An arginine on an exposed β-strand marked one end of the site on this target, an Actinomycetes protein containing a β-xylosidase C-terminal concanavalin A-like domain. From there, the site ran along hydrophobic strand residues to a charged loop.

Target sequence: MTARRGWLTLRARGASPGAPDVTLVGRRQQHPSCQVRTLVDPTDGHGGLVVRLDGRHHYGIEAGGGEVRVVARIGSVLSTLATCPVGAGPVRLRIEVLAPSPGDWHPAKEPDLLRLGVEGPDGVFEVLAELDGRYLSTEVAGGFTGRVIGRYAARGTVAFDWFDYESR

Starting minibinder, 67 residues: MLTAEELAEIIRENGGAPVIIVDPDGDKVRVTVEYEENGEEREAVAIVDSAKEVLELAGINADDVDQ

Predicted complex (target, then binder):
Amino acid sequence: MTARRGWLTLRARGASPGAPDVTLVGRRQQHPSCQVRTLVDPTDGHGGLVVRLDGRHHYGIEAGGGEVRVVARIGSVLSTLATCPVGAGPVRLRIEVLAPSPGDWHPAKEPDLLRLGVEGPDGVFEVLAELDGRYLSTEVAGGFTGRVIGRYAARGTVAFDWFDYESR
Amino acid sequence: MLTAEELAEIIRENGGAPVIIVDPDGDKVRVTVEYEENGEEREAVAIVDSAKEVLELAGINADDVDQ
Repeated sequence: MTARRGWLTLRARGASPGAPDVTLVGRRQQHPSCQVRTLVDPTDGHGGLVVRLDGRHHYGIEAGGGEVRVVARIGSVLSTLATCPVGAGPVRLRIEVLAPSPGDWHPAKEPDLLRLGVEGPDGVFEVLAELDGRYLSTEVAGGFTGRVIGRYAARGTVAFDWFDYESR
Repeated sequence: MLTAEELAEIIRENGGAPVIIVDPDGDKVRVTVEYEENGEEREAVAIVDSAKEVLELAGINADDVDQ
């Protein structure tokens, strides 16, 4: 899968991803297993990467205020699941989506797994949380939408130098 | 199906908060905006040469990226 890079500036209206006043630019998840990465500059805001089924069902990794946070919305439950301090300046974020094996004789309804975290300058992925993908499915959330994966701004102004989507 | 200008106006009129989805569509790009109007979820779509035009018209700075 060819990854594309771009510089994008988003301005939030104050809410988390999926709220009416949150700016999100994304693409549909097109592979059962994939990864996304970005370089985000959170100097003037809070933002990062999100995997979103709808406004009430999403997982995100958000940089801002000197830290990176894993945040989750599942229906009425909104929670910060992990935090990690980071230095000033741009931060590299990654989400990996890992599907169960597609070729099993017993196509059990096994959920995919989402790993959210940061990358160091050496490219090493530090996973801050592993989350169950079942809660980002129509079987749980209802509706007809597929997942959108993208860049979002939760607060203030957030800039993104590039965004990579790769199938795995 | 809207023009880039019509889609950008929807983004601007809804406070810049809608969900913007950019997907390939052959040699072009499909830009979908999911937004709420009068409490109802709505969707608008344009097929354009580049998503950058729609985003910049809506007040969102973006580099040209092959989506």

Every structure was computed and every binding outcome inferred from those models, with nothing measured.

That arginine, target R28, formed a salt bridge with binder D23. The binder's first strand paired with the backbone of target L24 and G26, its second strand offered E34 to target R52, and its tail lay near target G6 and T9. Each variant was compared with the template, the best design up to that point.

## Variant 1: shorter side chains

E36→D in the second strand and I60→V in the tail were predicted to impair binding. E36 had made no lasting target contact, and I60 had only grazed target L8 and T9. The variant could not be placed reliably, a result those sparse contacts did not explain.

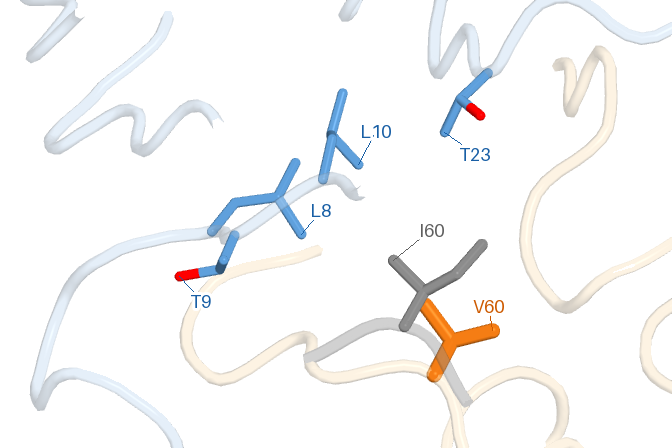
I60→V, with the old side chain gray, the new one orange, and target L8, T9, L10 and T23 blue. The close-ups each come from a single predicted structure, whose polar contacts are dashed; the discussion ignores those that don't recur across predictions.

## Variant 2: a loop tyrosine

With A17→Y and N61→E, predicted binding stayed about the same. In the loop before the first strand, tyrosine kept alanine's contact with target R13 and also reached T23. In the tail, E61 lost the backbone hydrogen bonding of N61 to target T9. The changes may have offset each other or mattered little.

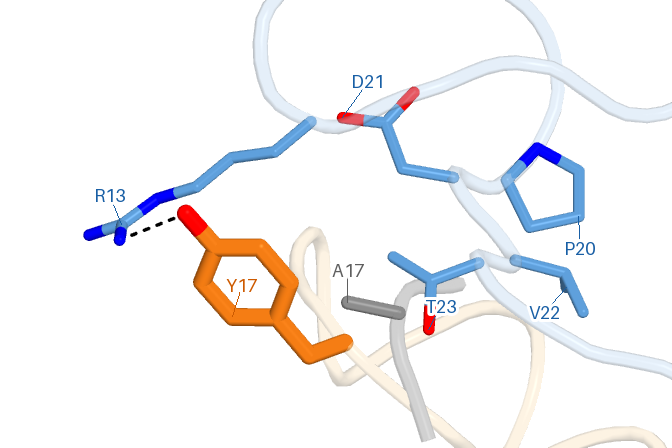
A17→Y beside target R13 and P20 through T23.

## Variant 3: added acids

I21→D with N61→E was computed to be strongly unfavorable. I21, in the first strand, had rested against target R27, R28 and V148; now no dependable binding mode emerged. Since variant 2 tolerated E61, the likelier cause was a short, charged aspartate unsuited to valine and the nonpolar stems of arginines.

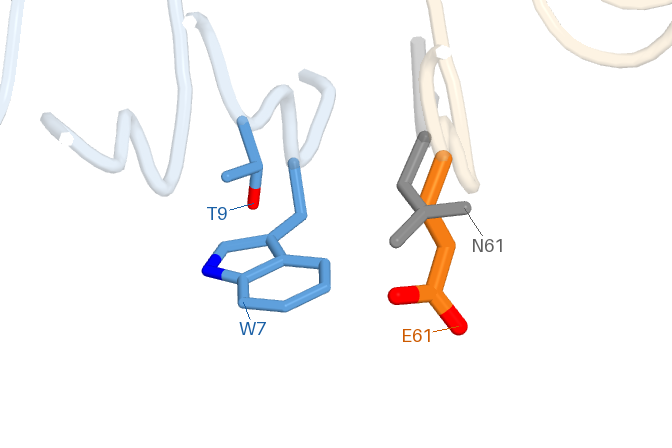
N61→E near target W7 and T9, with the variant laid onto the template's pose.

## Variant 4: aromatic rings

The modelled interaction held steady after G15→Y and D63→W. Position 15 lost its backbone hydrogen bond to target R13, and position 63 exchanged contact with target G6 for a light touch on R5. New contacts from binder I11 and N14 around target P20 may have compensated.

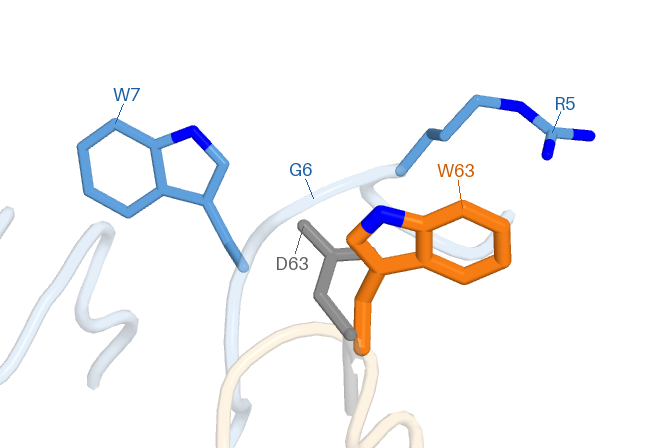
D63→W beside target R5, G6 and W7.

## Variant 5: polar groups in the tail

I60→Y and V65→N left the expected affinity essentially unchanged. Tyrosine, like isoleucine, only skimmed the area around target T9. N65 hydrogen-bonded to the backbone of target G6, where valine had lacked a regular partner, but such an exposed bond may offer little over bonding to water.

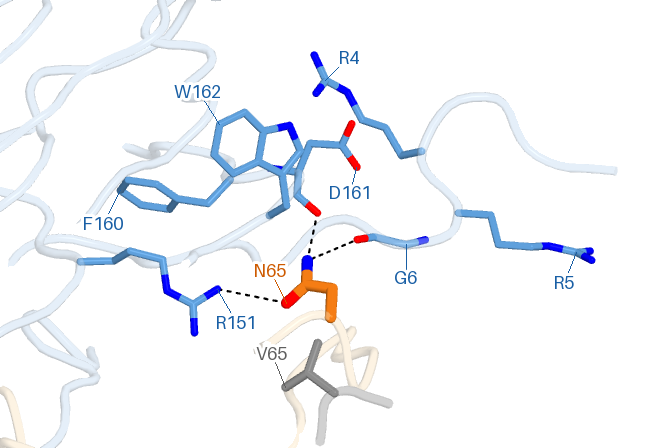
V65→N with target residues including R4, R5, G6 and R151.

## Variant 6: strand and helix

I21→Q and L55→I were predicted to diminish binding sharply, and the binder found no reliable placement. L55, in the second helix, had merely brushed target L8, so suspicion again fell on position 21. Glutamine is neutral, suggesting that lost hydrophobic contact, beyond any effect of charge, linked this result to variant 3.

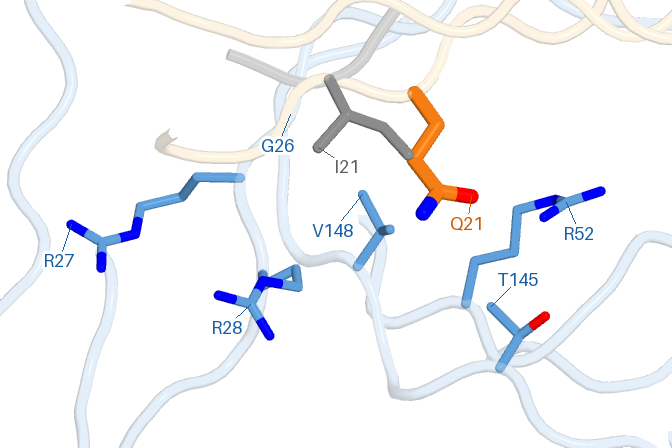
I21→Q among target R27, R28, R52, T145 and V148.

## Variant 7: along the tail

I60→V with Q67→E was computed to be roughly neutral. V60 lay against target P20 and V22 instead of grazing L8 and T9, while position 67 remained unengaged. This tolerance of valine suggested that E36→D, or the combination, had caused the setback in variant 1.

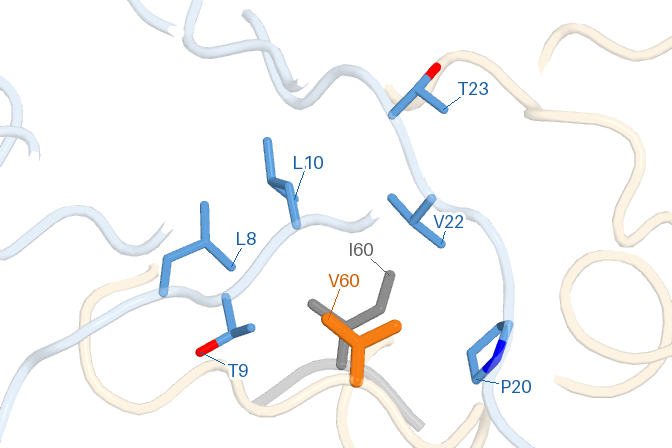
I60→V with target L8, T9, P20 and V22.

## Variant 8: a loop methionine

Predicted binding hardly moved with A17→M and V65→D. Methionine gave up alanine's contact with target R13, the previously free position 65 just reached target M1, and binder D63 left target G6. The lost contacts appeared dispensable in this template.

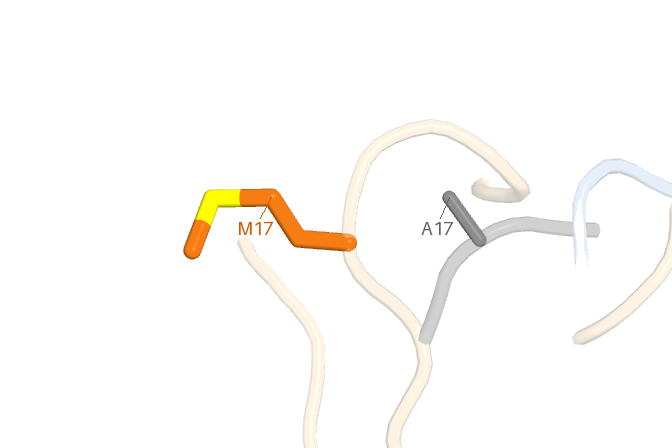
A17→M, with the old binder laid onto the new pose and no target residue near enough to draw.

## Variant 9: a smaller strand residue

A17→Y and I20→V were expected to leave affinity much as it was. Y17 still met target R13. V20 preserved backbone pairing with target L24 and G26, although its side chain met target V22 instead of V25, and the tail gained contacts with target P20, R151 and F163. Valine, β-branched like isoleucine, plausibly maintained the strand.

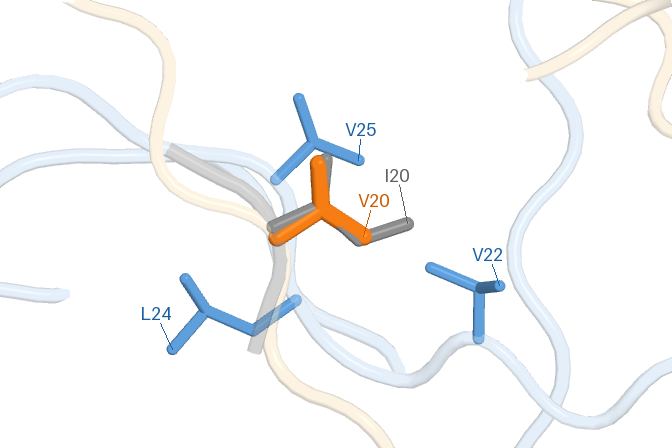
I20→V beside target V22, L24 and V25.

## Variant 10: backbone freedom

P18→V with D64→G was predicted to improve binding. At the start of the first strand, valine touched target V22, T23 and L24 as lightly as proline had. D64 had lacked a stable partner, whereas the G64 backbone hydrogen-bonded to target R151. Glycine's flexibility and valine's preference for strands could each have helped. Both mutations entered the template.

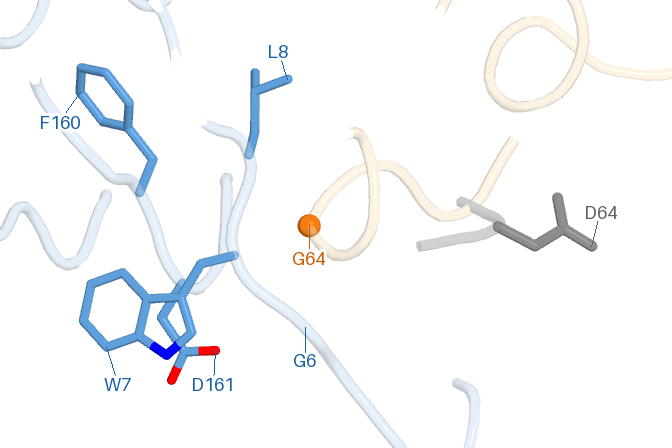
D64→G near target G6, W7, L8, F160 and D161, with the old binder laid onto the new pose.

## Variant 11: the loop before the strand

The modelled interaction got much stronger with G15→I and A17→S. In the current template, G15 had no persistent contact and A17 only grazed target D21 and T23. Now I15 leaned on target R11 and bonded through its backbone to R13, while S17 hydrogen-bonded to target D21.

The backbones of binder G16, S17 and V18 also paired with target V22. The gain probably came from extending the strand pairing into the loop, though neither mutation was tested alone. Both were carried forward.

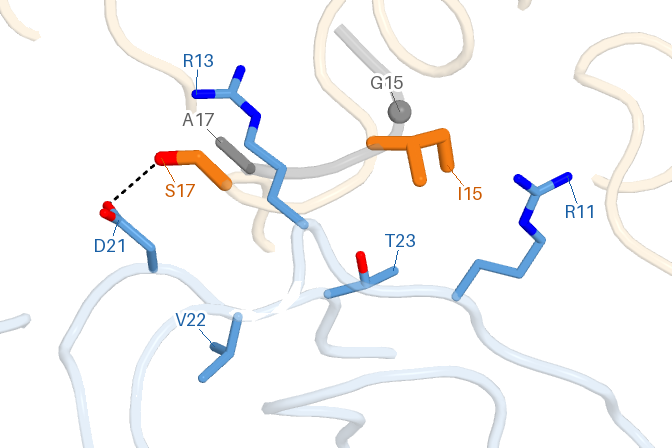
G15→I and A17→S with target R11, R13, D21, V22 and T23.

## Variant 12: a strand tryptophan

V19→W and D66→Y were expected to reduce affinity greatly. Tryptophan retained valine's contact with target L24 and added R52 and G55, while position 66 stayed free. The contacts alone did not explain the loss, although the bulky ring may have fitted poorly beside the paired strands.

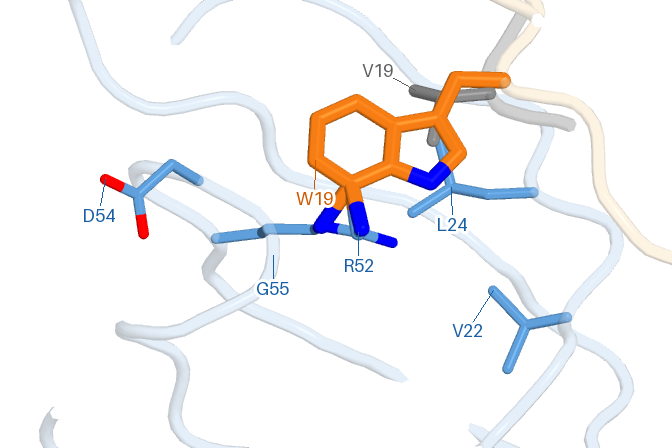
V19→W among target V22, L24, R52, D54 and G55.

## Variant 13: larger loop and strand residues

G16→M with I20→Y was predicted to impair binding severely. G16 had hydrogen-bonded to target V22 and T23, and I20 had paired with target L24 and G26 while touching V25. No trustworthy arrangement replaced these contacts. Methionine may have restricted a turn that needed glycine, or tyrosine may have crowded the strand.

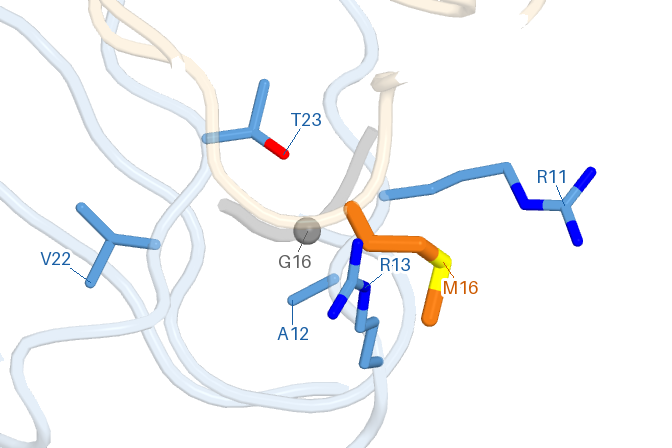
G16→M near target R11, R13, V22 and T23, with the variant laid onto the template's pose.

## Variant 14: second strand and tail

Together, E34→W and G64→Q were computed to be unfavorable. W34 lay against target R52, T145 and V148 but could not keep the salt bridge to R52. Q64 met target W7, D161 and W162 in place of glycine's backbone pairing with G6 in this template, and binder S17 lost its bond to target D21. Broader contact apparently failed to repay the lost polar interactions.

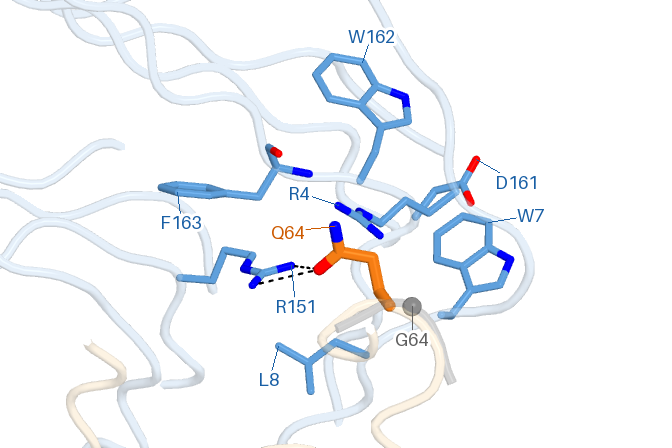
G64→Q with target residues including W7, R151, D161 and W162.

## Variant 15: charges on the strand

With I20→E and D23→K, the modelled interaction got far weaker. Lysine lost the salt bridge to target R28 and scarcely reached Q30. The binder shifted, with E20 taking over that bridge and abandoning its pairing with target L24 and G26; binder G16 also left target V22 for D21. Relocating the negative charge may have pulled the strand out of register.

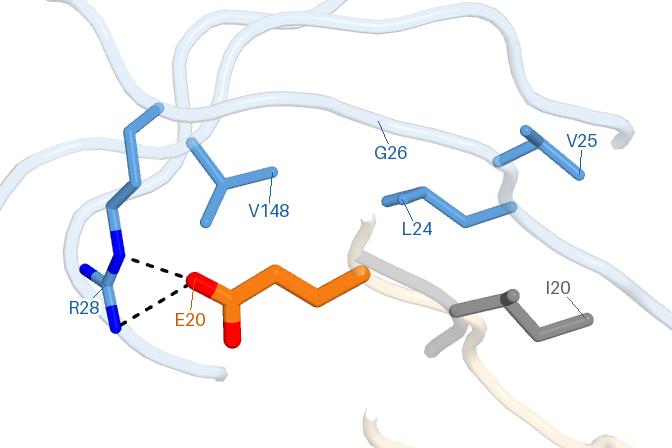
I20→E with target L24, V25, G26, R28 and V148.

## Variant 16: neighboring loop positions

G16→D and S17→M were predicted to diminish binding greatly. D16 formed a salt bridge with target R11, but both mutated positions lost backbone pairing with target V22. M17 touched target D21 without serine's hydrogen bond, and binder I15 left target R11. Methionine had been tolerated in variant 8, so the cost probably lay in undoing the loop geometry acquired since then.

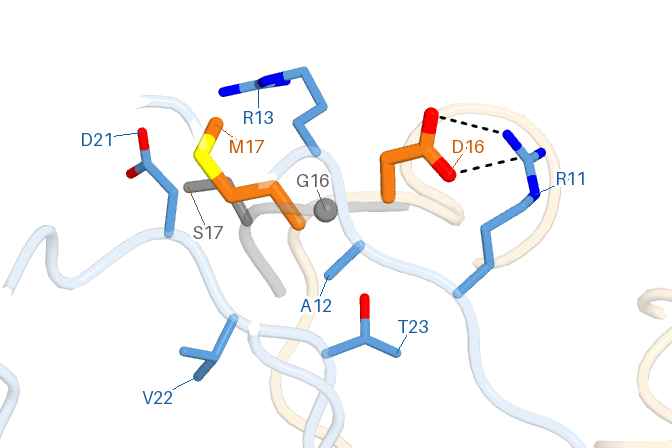
G16→D and S17→M beside target R11 through R13 and D21 through T23.

## Variant 17: conservative exchanges

D23→E with N61→D was expected to reduce affinity. E23 kept the salt bridge to target R28, and D61 kept its pairing with target T9 while adding A3 and R4. Elsewhere, despite some gains, binder I15, S17 and E34 lost their respective interactions with target R11, D21 and R52. Small local changes seemed to have unsettled distant contacts.

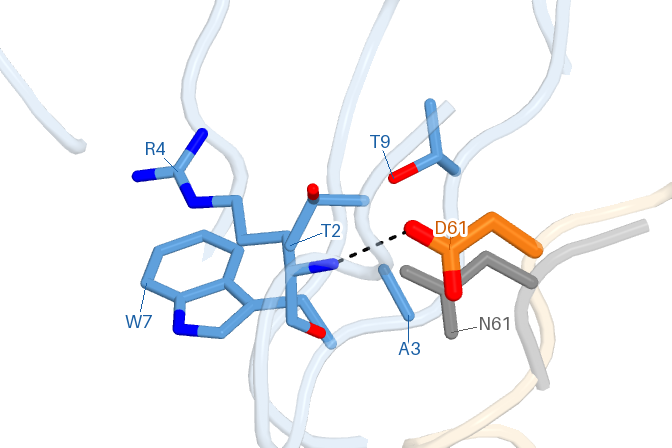
N61→D near target T2, A3, R4, W7 and T9.

## Variant 18: strand and terminus

Binder mutations V22→I and Q67→N were predicted to boost binding. I22 kept valine's backbone pairing with target G26, and N67 lightly touched target F163, where glutamine had been free. Binder V65 traded contact with target L8 for a backbone hydrogen bond to R151. These modest changes offered no clear explanation, and both mutations joined the template.

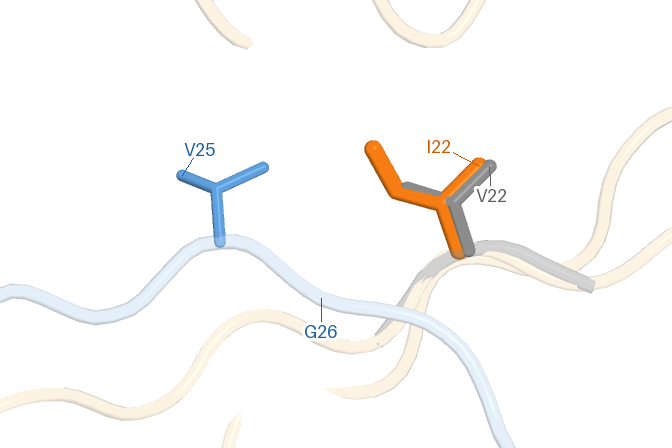
Binder V22→I beside target V25 and G26.

## Variant 19: serine and aspartate

V18→S with G64→D was computed to be highly unfavorable. Serine kept the pairing with target L24 but lost valine's pairing with target V22 and its contact with T23. D64 retained a backbone bond to target R151 and gained neighbors, including the like-charged D161, while binder V65 lost its bond to R151. A frayed strand, charge repulsion or both may have been responsible.

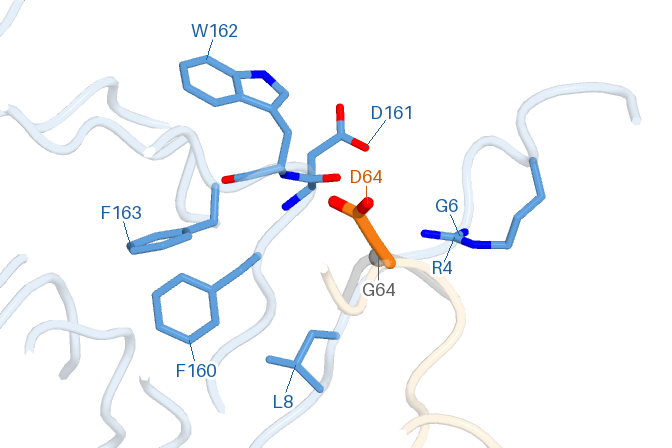
G64→D near target R4, G6, L8 and F160 through F163.

## What the predictions favored

Variant 18 was the best overall, with predicted binding far stronger than at the start. It carried G15→I, A17→S, P18→V, V22→I, D64→G and Q67→N.

Final sequence: MLTAEELAEIIRENIGSVVIIIDPDGDKVRVTVEYEENGEEREAVAIVDSAKEVLELAGINADGVDN

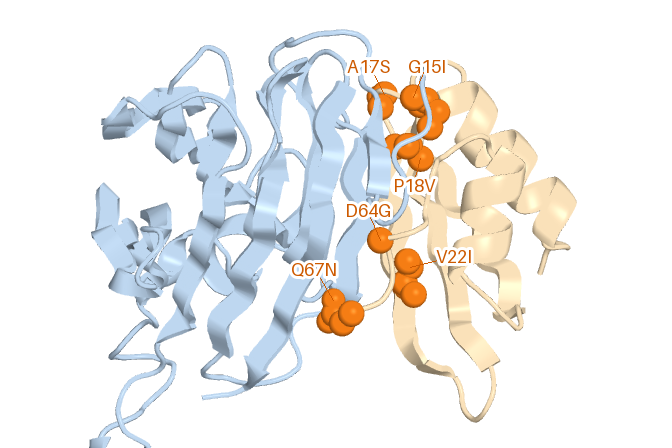
The final complex, with the target pale blue, the binder pale orange and side chains changed from the start as orange spheres.

Because mutations came in pairs, preferences at single positions remained inferences. Above all, the predictions favored backbone pairing from binder positions 16 through 22 along target V22 through G26. Hydrophobic, β-branched residues suited positions 18 through 22, with V19 against target L24, I20 against V25, and I21 against R27, R28 and V148. The preceding loop did best with hydrophobic I15, flexible G16 and small, polar S17. Acidic D23 and E34 complemented target R28 and R52, while the tail bonded largely through its backbone, N61 to target T9 and G64 and V65 to R151.

The predictions argued against polar or bulky aromatic residues in the strand's hydrophobic stretch, replacing the glycines at 16 and 64, and removing the acids at 23 and 34. They favored preserving strand register over adding side-chain contacts.